# Fitting a nanobody to an RNase H domain

An arginine projects from a helix on the target, an RNase H type-1 domain-containing protein from Sphingomonadales, offering a binder both a charged tip and a long stem to lean against. Nearby lie a pair of glycines with accessible backbone and the edge of a β-strand.

Target sequence: MKLWFDGGARPNPGPIETAVVLRGVADIRRGPGDGTNEQAEWLALLHALEIATAQGLSDIILIGDSLSVIRQAGGRQPSDSRYIDRFRALAGGFDRVRLRHVGRSHNLAGGALERARWGR

Starting nanobody: EVKLVESGGGLVQPGGSLRLSCAASGSLSNYNAIGWYRQTPGKQRDLVADINRDGKLTYGDSVKGRFTISRDNTKNTVYLQMNSLKPEDTAVYYCYGILQNFVIYWGQGTQVTVSS

Here is the predicted structure of the unmutated complex.
Amino acid sequence: MKLWFDGGARPNPGPIETAVVLRGVADIRRGPGDGTNEQAEWLALLHALEIATAQGLSDIILIGDSLSVIRQAGGRQPSDSRYIDRFRALAGGFDRVRLRHVGRSHNLAGGALERARWGR
Amino acid sequence: EVKLVESGGGLVQPGGSLRLSCAASGSLSNYNAIGWYRQTPGKQRDLVADINRDGKLTYGDSVKGRFTISRDNTKNTVYLQMNSLKPEDTAVYYCYGILQNFVIYWGQGTQVTVSS
């Protein structure tokens, strides 16, 4: 099952927003508080795992456009232990978790986040 | 199909030692990272130790100097030598691995109990 995630802070740093898209349905969160774009991307990844857990999914693909977060979560570069340990703990509830990077224009969660900003 | 199988858990007295094994169902060269987390009741999983692709070792603060992670690439097995065990080390120990294609797998866990 594919879950698309995107996070951002506007301004950067600034208020955090995250989006997850599952089966074409967007879930948008604001907060907690302020942070950087990278912090928002990590929180969006964790947000996707929480949605997948609540839906009882066992085999997931997590799709995002932050190459840095994808490489950190995937063990290809060093990571902030605050997020990586939480990510790995939550991912342990699944039979299989795969991370996939896509270009910004191909991330469904990015589109959903922009639409939520317009509809405020 | 990736499979990680832990063994070596059990009951041990304080001050004792155990050696955990994690048998991987493929070449260890296929992993970006492989190692051990542990979970105590009521807490999230904590890093114990891992080995990255470059051979860099990372240890959790509470186990440094007492635990040693190692690997045998010919047996595709990762080991955790646990010395000077304390009651606080009682937990389920999970092997985990992250493949080059960013697929993440966990073993079923093995119980370690440190008690008189």
């Amino acid at each position: 099952m594919k879950l698309w995630f995107d996070g951002g802070a506007r301004p950067n740093p600034g208020p955090i927003e995250t989006a997850v898209v599952l089966r074409g349905v967007a879930d948008i969160r604001r907060g907690p508080g302020d942070g950087t774009n990278e912090q928002a991307e990590w929180l969006a990844l964790l947000h996707a795992l929480e949605i997948a857990t609540a839906q009882g999914l066992s085999d997931i693909i997590l799709i995002g456009d932050s190459l840095s977060v994808i490489r950190q979560a995937g063990g290809r570069q060093p990571s902030d232990s605050r997020y990586i340990d939480r990510f790995r703990a939550l991912a342990g509830g699944f039979d299989r978790v795969r991370l996939r990077h896509v270009g910004r224009s191909h991330n469904l969660a990015g589109g959903a986040l922009e639409r939520a900003r317009w509809g405020r | 199909e990736v499979k990680l199988v832990e063994s070596g858990g059990g009951l041990v007295q304080p001050g004792g030692s155990l050696r955990l094994s994690c048998a991987a169902s493929g070449s260890l060269s296929n992993y970006n990272a492989i190692g051990w987390y542990r979970q105590t009741p009521g807490k999230q999983r904590d890093l114990v130790a891992d080995i990255n692709r470059d051979g860099k070792l990372t240890y959790g603060d509470s186990v440094k100097g007492r635990f040693t992670i190692s690997r045998d690439n010919t047996k595709n097995t990762v080991y955790l030598q646990m010395n000077s065990l304390k009651p606080e080390d009682t937990a389920v120990y999970y092997c985990y691995g992250i493949l080059q294609n960013f697929v993440i797998y966990w073993g079923q866990g093995t119980q370690v109990t440190v008690s008189s």

All structures here, and the effects inferred from them, are computed rather than measured. Numbering runs sequentially along each chain and follows no antibody scheme.

The arginine is target Arg88. In the starting design, binder Asp50 forms a salt bridge with it, while binder Tyr37, Tyr96 and Trp106 gather around it. Binder Asn32 and Ile98 meet the target's Gly74–Gly75 turn, and the binder's CDR3 loop pairs with the target strand running from Arg96 to Leu99. Each mutant is made from, and compared with, the best design so far, called the baseline.

## F102W

Enlarging this CDR3 ring with F102W is predicted to diminish binding sharply. Binder Phe102 nestles among target Ile70, Gly74, Arg76 and Leu99, and its backbone hydrogen-bonds to that of Leu99. The tryptophan mutant cannot be placed reliably, so its contacts are unknown, but the larger indole may not fit the space. The starting design remains the baseline.

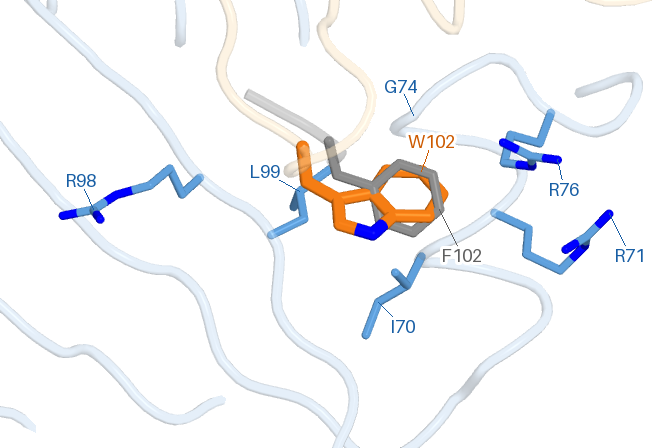
F102W, with the old side chain in gray, the new one in orange and target residues, including Ile70, Gly74, Arg76 and Leu99, in blue. In every panel, a dashed line is a polar contact in that particular model; the text follows the consensus of the predictions, so the two can differ.

## I104Y

I104Y, further along CDR3, is predicted to boost binding. Binder Ile104 rests on target Phe87 and pairs through its backbone with target Val97. Tyrosine keeps both interactions, lies against target Arg88, and adds hydrogen bonds to that arginine and to the backbone of target Ala73. Binder Phe102 also picks up target Arg71.

Tyrosine plausibly suits this mixed surface because its ring covers nonpolar atoms while its hydroxyl reaches polar ones. I104Y enters the baseline.

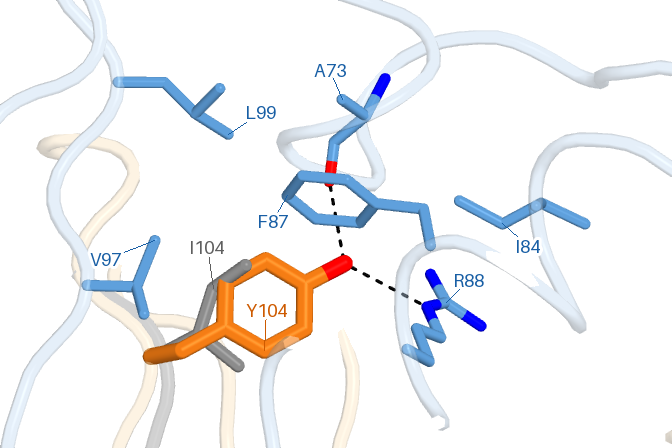
I104Y beside target Ala73, Phe87, Arg88 and Val97.

## A33V

The CDR1 substitution A33V is predicted to boost binding. Binder Ala33 has no consistent contact with the target, whereas valine reaches target Gly75. Glycine has no side chain, so a partner can press directly against its backbone, and valine's extra methyl groups probably close a gap.

Binder Tyr104 also gains contact with target Ala91, although target Arg88 loses its salt bridge to binder Asp50 and its hydrogen bond to binder Tyr96. A design can thus improve while giving up attractive polar contacts. A33V is carried forward.

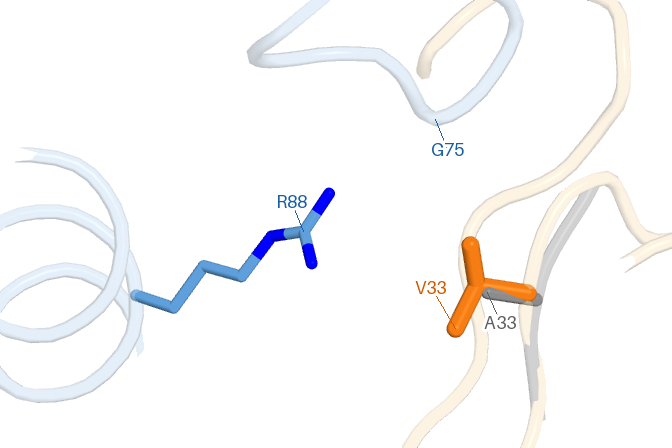
A33V with target Gly75 and Arg88.

## N32D/I98R/L99I

Together, N32D/I98R/L99I are predicted to diminish binding greatly. All these binder positions face target Gly74: Asn32 hydrogen-bonds to its backbone, Ile98 presses against it and Leu99 grazes it. No dependable arrangement emerges for the mutant. Placing charges against this uncharged turn may be costly, but the effects cannot be separated here, and none of the substitutions is kept.

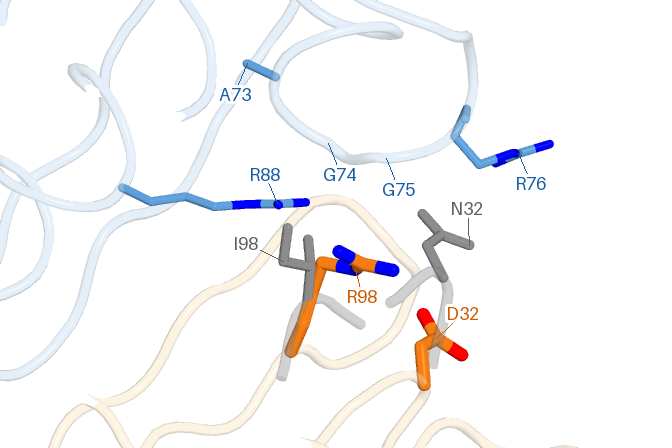
I98R and N32D near target Gly74, Gly75, Arg76 and Arg88.

## N101S

Predicted binding is essentially unchanged by N101S. Binder Asn101, in CDR3, only skims target Arg98 and Leu99, and serine does the same. Exchanging small polar side chains at the rim of this interface seems to matter little. The baseline keeps Asn101.

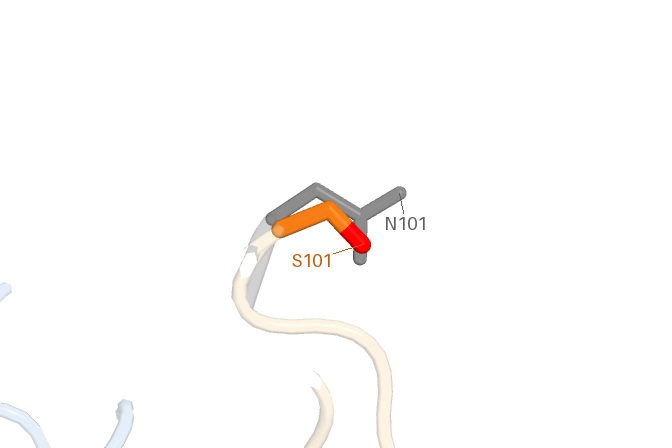
N101S, with no target residue close enough to be drawn.

## Y96N/I98D/Y104S

The CDR3 mutant Y96N/I98D/Y104S is predicted to diminish binding severely. In the baseline, binder Tyr96 brushes target Arg88, binder Ile98 covers target Gly74, and binder Tyr104 lies across target Phe87, Arg88 and Ala91. The mutant has no trustworthy bound structure. Smaller, more polar side chains probably remove much of the packing surface, though no single one can be blamed. The baseline stands.

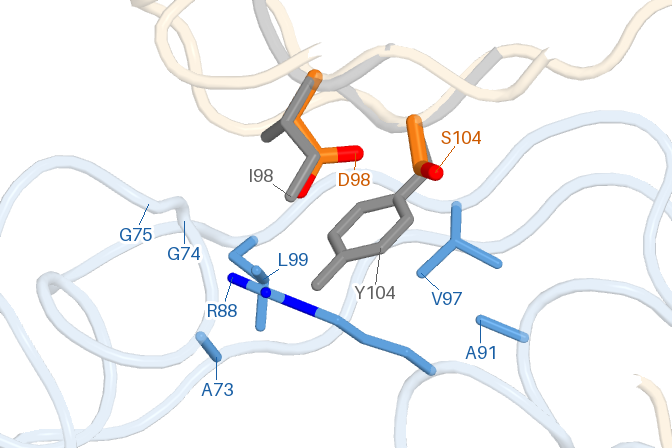
Y104S and I98D laid onto the earlier design's pose, near target Gly74, Arg88, Ala91 and Val97.

## I98Q

On its own, I98Q is predicted to diminish binding drastically. Binder Ile98 sets a branched hydrocarbon against target Gly74, and with glutamine the nanobody's placement becomes uncertain. An amide needs hydrogen-bond partners to replace the water it sheds on burial, and it may find none here. This single substitution suggests that position 98 needs nonpolar packing, which could also contribute to the losses in the mutants carrying arginine or aspartate there. Ile98 stays.

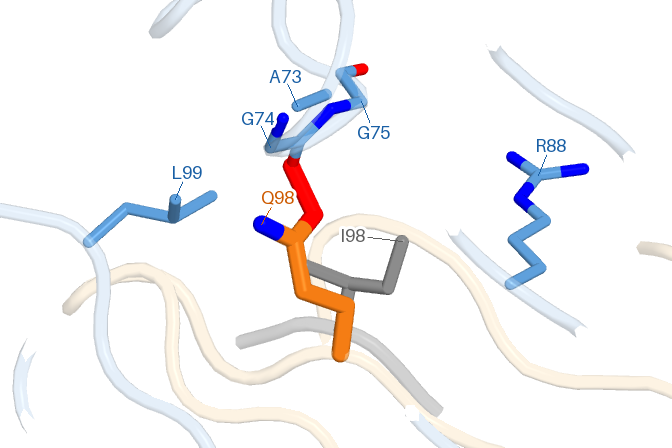
I98Q among target Ala73, Gly74, Gly75 and Arg88.

## N32D

N32D alone is predicted to diminish binding steeply. Binder Asn32, in CDR1, hydrogen-bonds to the backbone of target Gly74 and rests on Gly75. Aspartate instead lies against target Arg76 and forms a salt bridge with it. Elsewhere, binder Asp50 regains its bridge to target Arg88, and binder Tyr104 loses target Ala91.

Aspartate has nearly the shape of asparagine but lacks the amide group that can donate a hydrogen bond to a backbone carbonyl. The added salt bridges apparently cannot replace that hold on the turn, and Asn32 is retained.

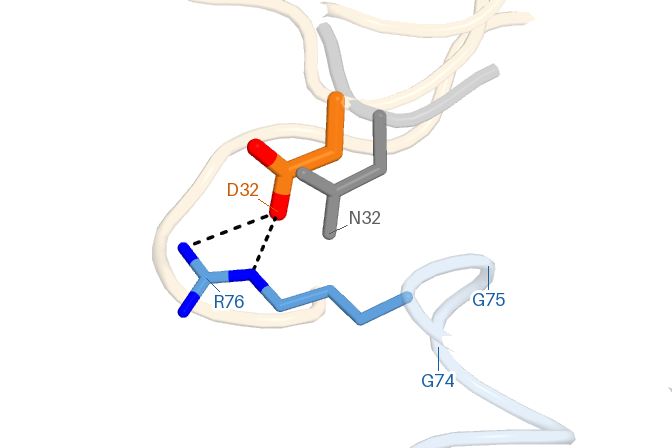
N32D with target Gly74, Gly75 and Arg76.

## N32H/V33T/Y104E

Combining N32H/V33T/Y104E is predicted to diminish binding by a wide margin. Binder Asn32 and Val33 normally sit against the target's glycine turn, while binder Tyr104 spans its helix and strand. Histidine changes the hydrogen-bond geometry, threonine swaps a methyl for a hydroxyl, and glutamate replaces a ring with a charge. Any of these could matter, and without a credible complex the contacts cannot say which. The mutant is set aside.

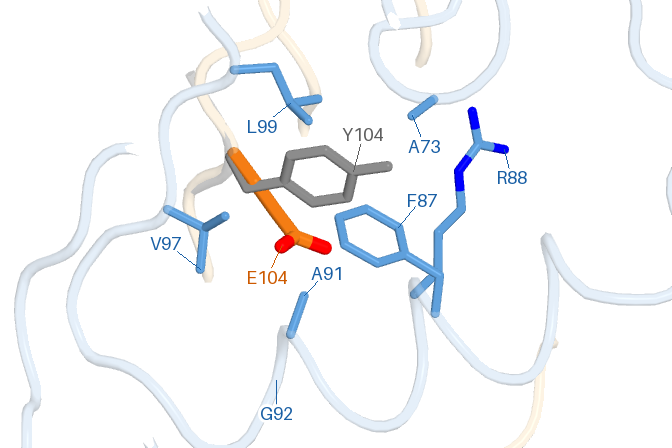
Y104E laid onto the earlier design's pose, beside target Ala73, Phe87, Arg88 and Ala91.

## Q100L/N101D/Y104I

Q100L/N101D/Y104I is predicted to diminish binding. Binder Leu100 just reaches target Arg76, where glutamine had no steady partner, and binder Asp101 gains a salt bridge to target Arg98. Binder Tyr96 also recovers its hydrogen bond to target Arg88.

Binder Ile104, however, holds only target Phe87 and Val97, giving up tyrosine's contacts with Ala73, Arg88 and Ala91. Given the earlier I104Y result, this reversal probably outweighs the gains. The baseline is unchanged.

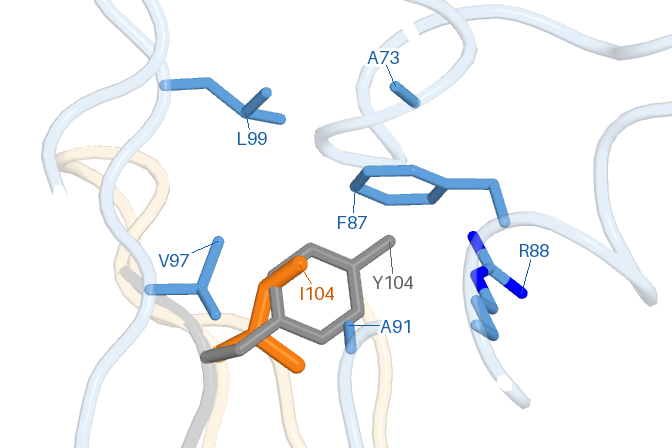
Y104I amid target Ala73, Phe87, Arg88, Ala91 and Val97.

## I98Q/N101Y/V103M

With I98Q/N101Y/V103M, binding is predicted to diminish sharply. Binder Ile98 covers target Gly74 in the baseline, while binder Val103 leans on target Arg98 and binder Asn101 lightly touches it. The mutant's contacts cannot be read with confidence. Since I98Q alone produces a large predicted loss, this result says little about the other substitutions. None is adopted.

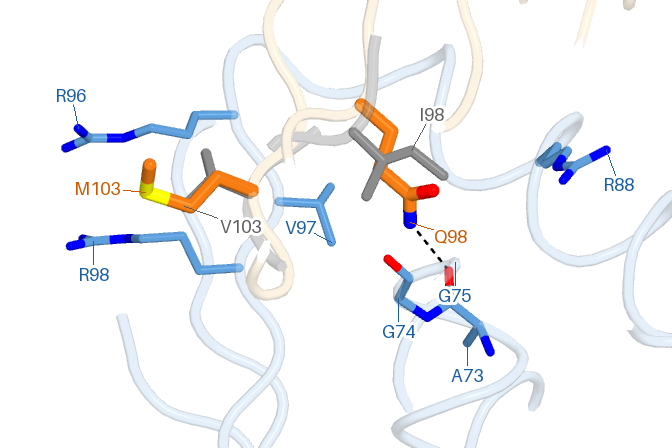
I98Q and V103M with target Gly74, Arg88, Arg96 and Arg98.

## D50R

Reversing a CDR2 charge with D50R is predicted to diminish binding greatly. Binder Asp50 makes only glancing contact with target Arg88 in this baseline. Arginine forms a salt bridge with target Asp85 but also brings its positive charge close to Arg88. Repulsion, perhaps with crowding, likely costs more than the new pairing returns, so Asp50 remains.

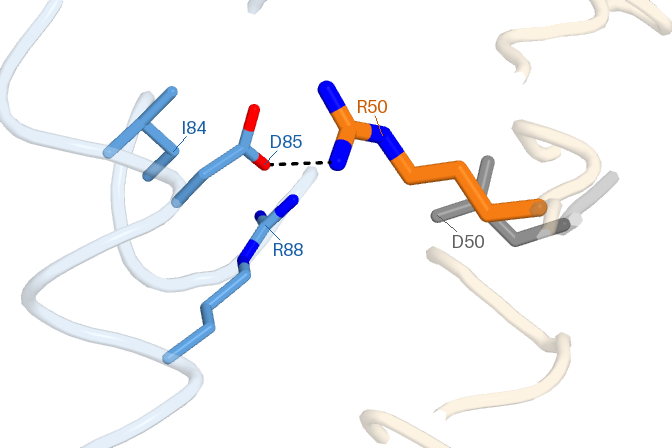
D50R beside target Ile84, Asp85 and Arg88.

## Q100T/N101S/Y105P

The CDR3 combination Q100T/N101S/Y105P is predicted to boost binding. The new side chains do little directly. Binder Thr100 grazes target Arg76, binder Ser101 now skims target Arg96, and binder Pro105 loses the faint contact tyrosine had with Arg96.

The nanobody shifts, however. The backbone of binder Phe102 now pairs with target Val97, and binder Tyr104 hydrogen-bonds to the Val97 backbone through its side chain. Target Arg88 gains a hydrogen bond from binder Tyr37 and a salt bridge from binder Asp50, and Tyr37 settles against target Asp85. Binder framework residues Gln44 and Arg45 give up their hydrogen bonds to target Arg86 and Gly92.

Proline restricts the backbone and might favor this arrangement, but no mutant isolates it. All three substitutions join the baseline.

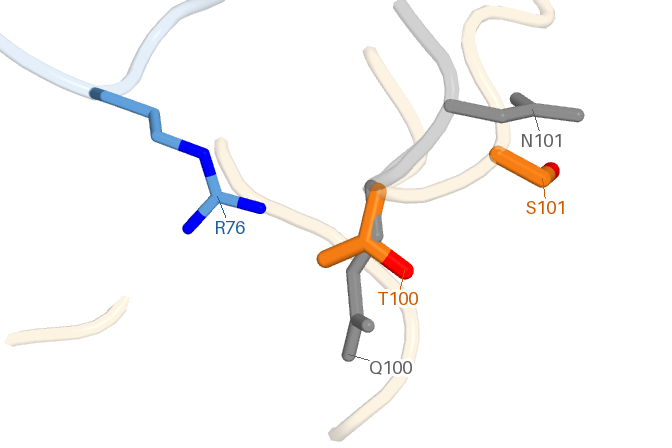
N101S and Q100T near target Arg76, with the old binder laid onto the new pose.

## F102M

F102M is predicted to diminish binding. In the shifted baseline, binder Phe102 lies along the target strand from Arg96 to Leu99. Methionine preserves the backbone hydrogen bond to target Val97, but its packing shrinks to Arg98. A thin, flexible chain seems to cover this strand less well than a flat ring. Phe102 is kept.

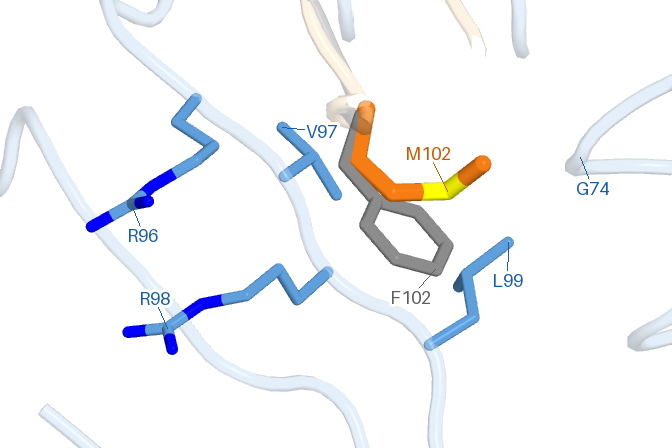
F102M against target Gly74 and Arg96 through Leu99.

## F102L

Leucine at the same position, F102L, is predicted to diminish binding too. It maintains the backbone pairing with target Val97 and meets target Gly74 and Arg98, but loses phenylalanine's broader contact along the strand. Hydrophobicity alone appears insufficient, and the baseline retains its ring.

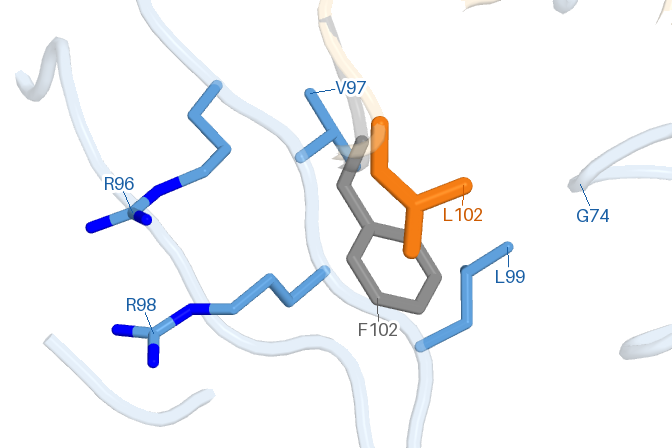
F102L with target Gly74 and Arg96 through Leu99.

## K56D/F102L/Y104L

The mutant K56D/F102L/Y104L is predicted to diminish binding severely. In CDR2, binder Asp56 loses lysine's slight contact with target Pro78. Binder Leu102 merely brushes the strand, and binder Leu104 grazes target Gly92 where tyrosine had engaged Phe87, Ala91 and Val97.

The nanobody moves: its Ser101 pairs with the backbone of target Leu99, its Val103 takes over target Phe87 and Ala91, and its Trp106 loses a hydrogen bond to the backbone of target Arg88. Removing both rings may let CDR3 slide, although a contribution from K56D cannot be excluded. The baseline holds.

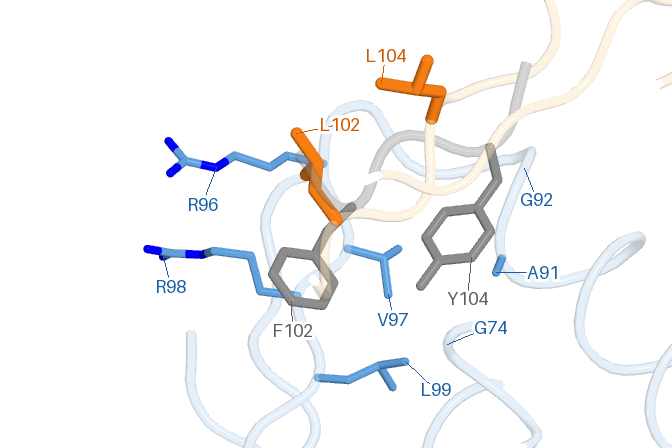
F102L and Y104L near target Ala91, Gly92 and Arg96 through Leu99.

## V33N/I98D/Y104F

V33N/I98D/Y104F is predicted to diminish binding drastically. Polar groups replace binder Val33 and Ile98, which cover target Gly75, Gly74 and Arg88, and binder Tyr104 loses the hydroxyl that bonds to target Val97. No reliable complex results. The loss fits the other polar replacements of Ile98, but it does not establish what the hydroxyl alone is worth. Nothing is carried forward.

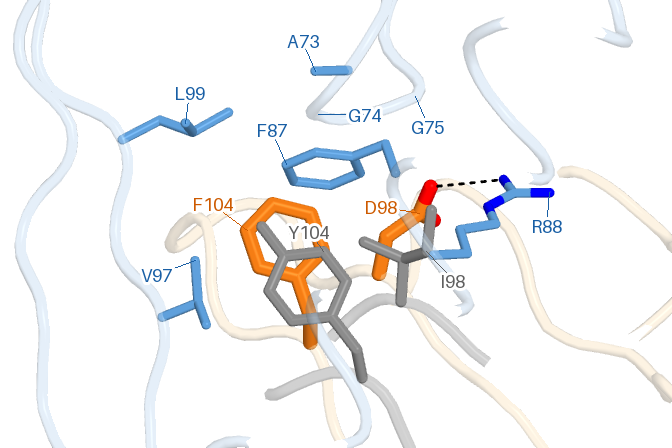
Y104F and I98D among target Gly74, Phe87, Arg88 and Val97.

## The resulting design: A33V/Q100T/N101S/I104Y/Y105P

The best design overall carries A33V/Q100T/N101S/I104Y/Y105P. It is predicted to bind far better than the starting nanobody, and its interface is modelled with confidence.

Final sequence: EVKLVESGGGLVQPGGSLRLSCAASGSLSNYNVIGWYRQTPGKQRDLVADINRDGKLTYGDSVKGRFTISRDNTKNTVYLQMNSLKPEDTAVYYCYGILTSFVYPWGQGTQVTVSS

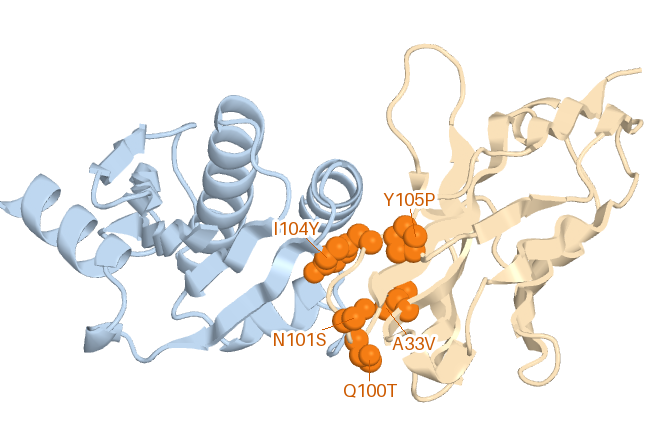
The whole final complex, with the target in pale blue, the binder in pale orange and side chains that differ from the start as orange spheres.

## What this target wants from a binder

At the target's Gly74–Gly75 turn, the predictions favor a close, uncharged fit: a hydrogen-bonding asparagine at binder position 32, valine at 33 and isoleucine at 98. Around target Arg88, the favored design places a negative charge at binder position 50, supported by binder Tyr37, Tyr96 and Trp106, although those aromatics are never tested individually.

Along the target strand and neighboring helix, the predictions favor backbone pairing reinforced by rings. Binder position 102 does best with phenylalanine, and position 104 with tyrosine, which both packs and hydrogen-bonds. Binder Thr100, Ser101 and Pro105 are favored as a group, possibly for their effect on loop shape.

The predictions argue against polar or charged residues at binder position 98, aspartate at 32, arginine at 50 and aliphatic replacements for the rings at 102 and 104. Tryptophan at 102 is also disfavored, at least in the starting arrangement. A new salt bridge to this arginine-rich surface is not expected to help if it sacrifices a backbone hydrogen bond, comes with lost packing or brings like charges together.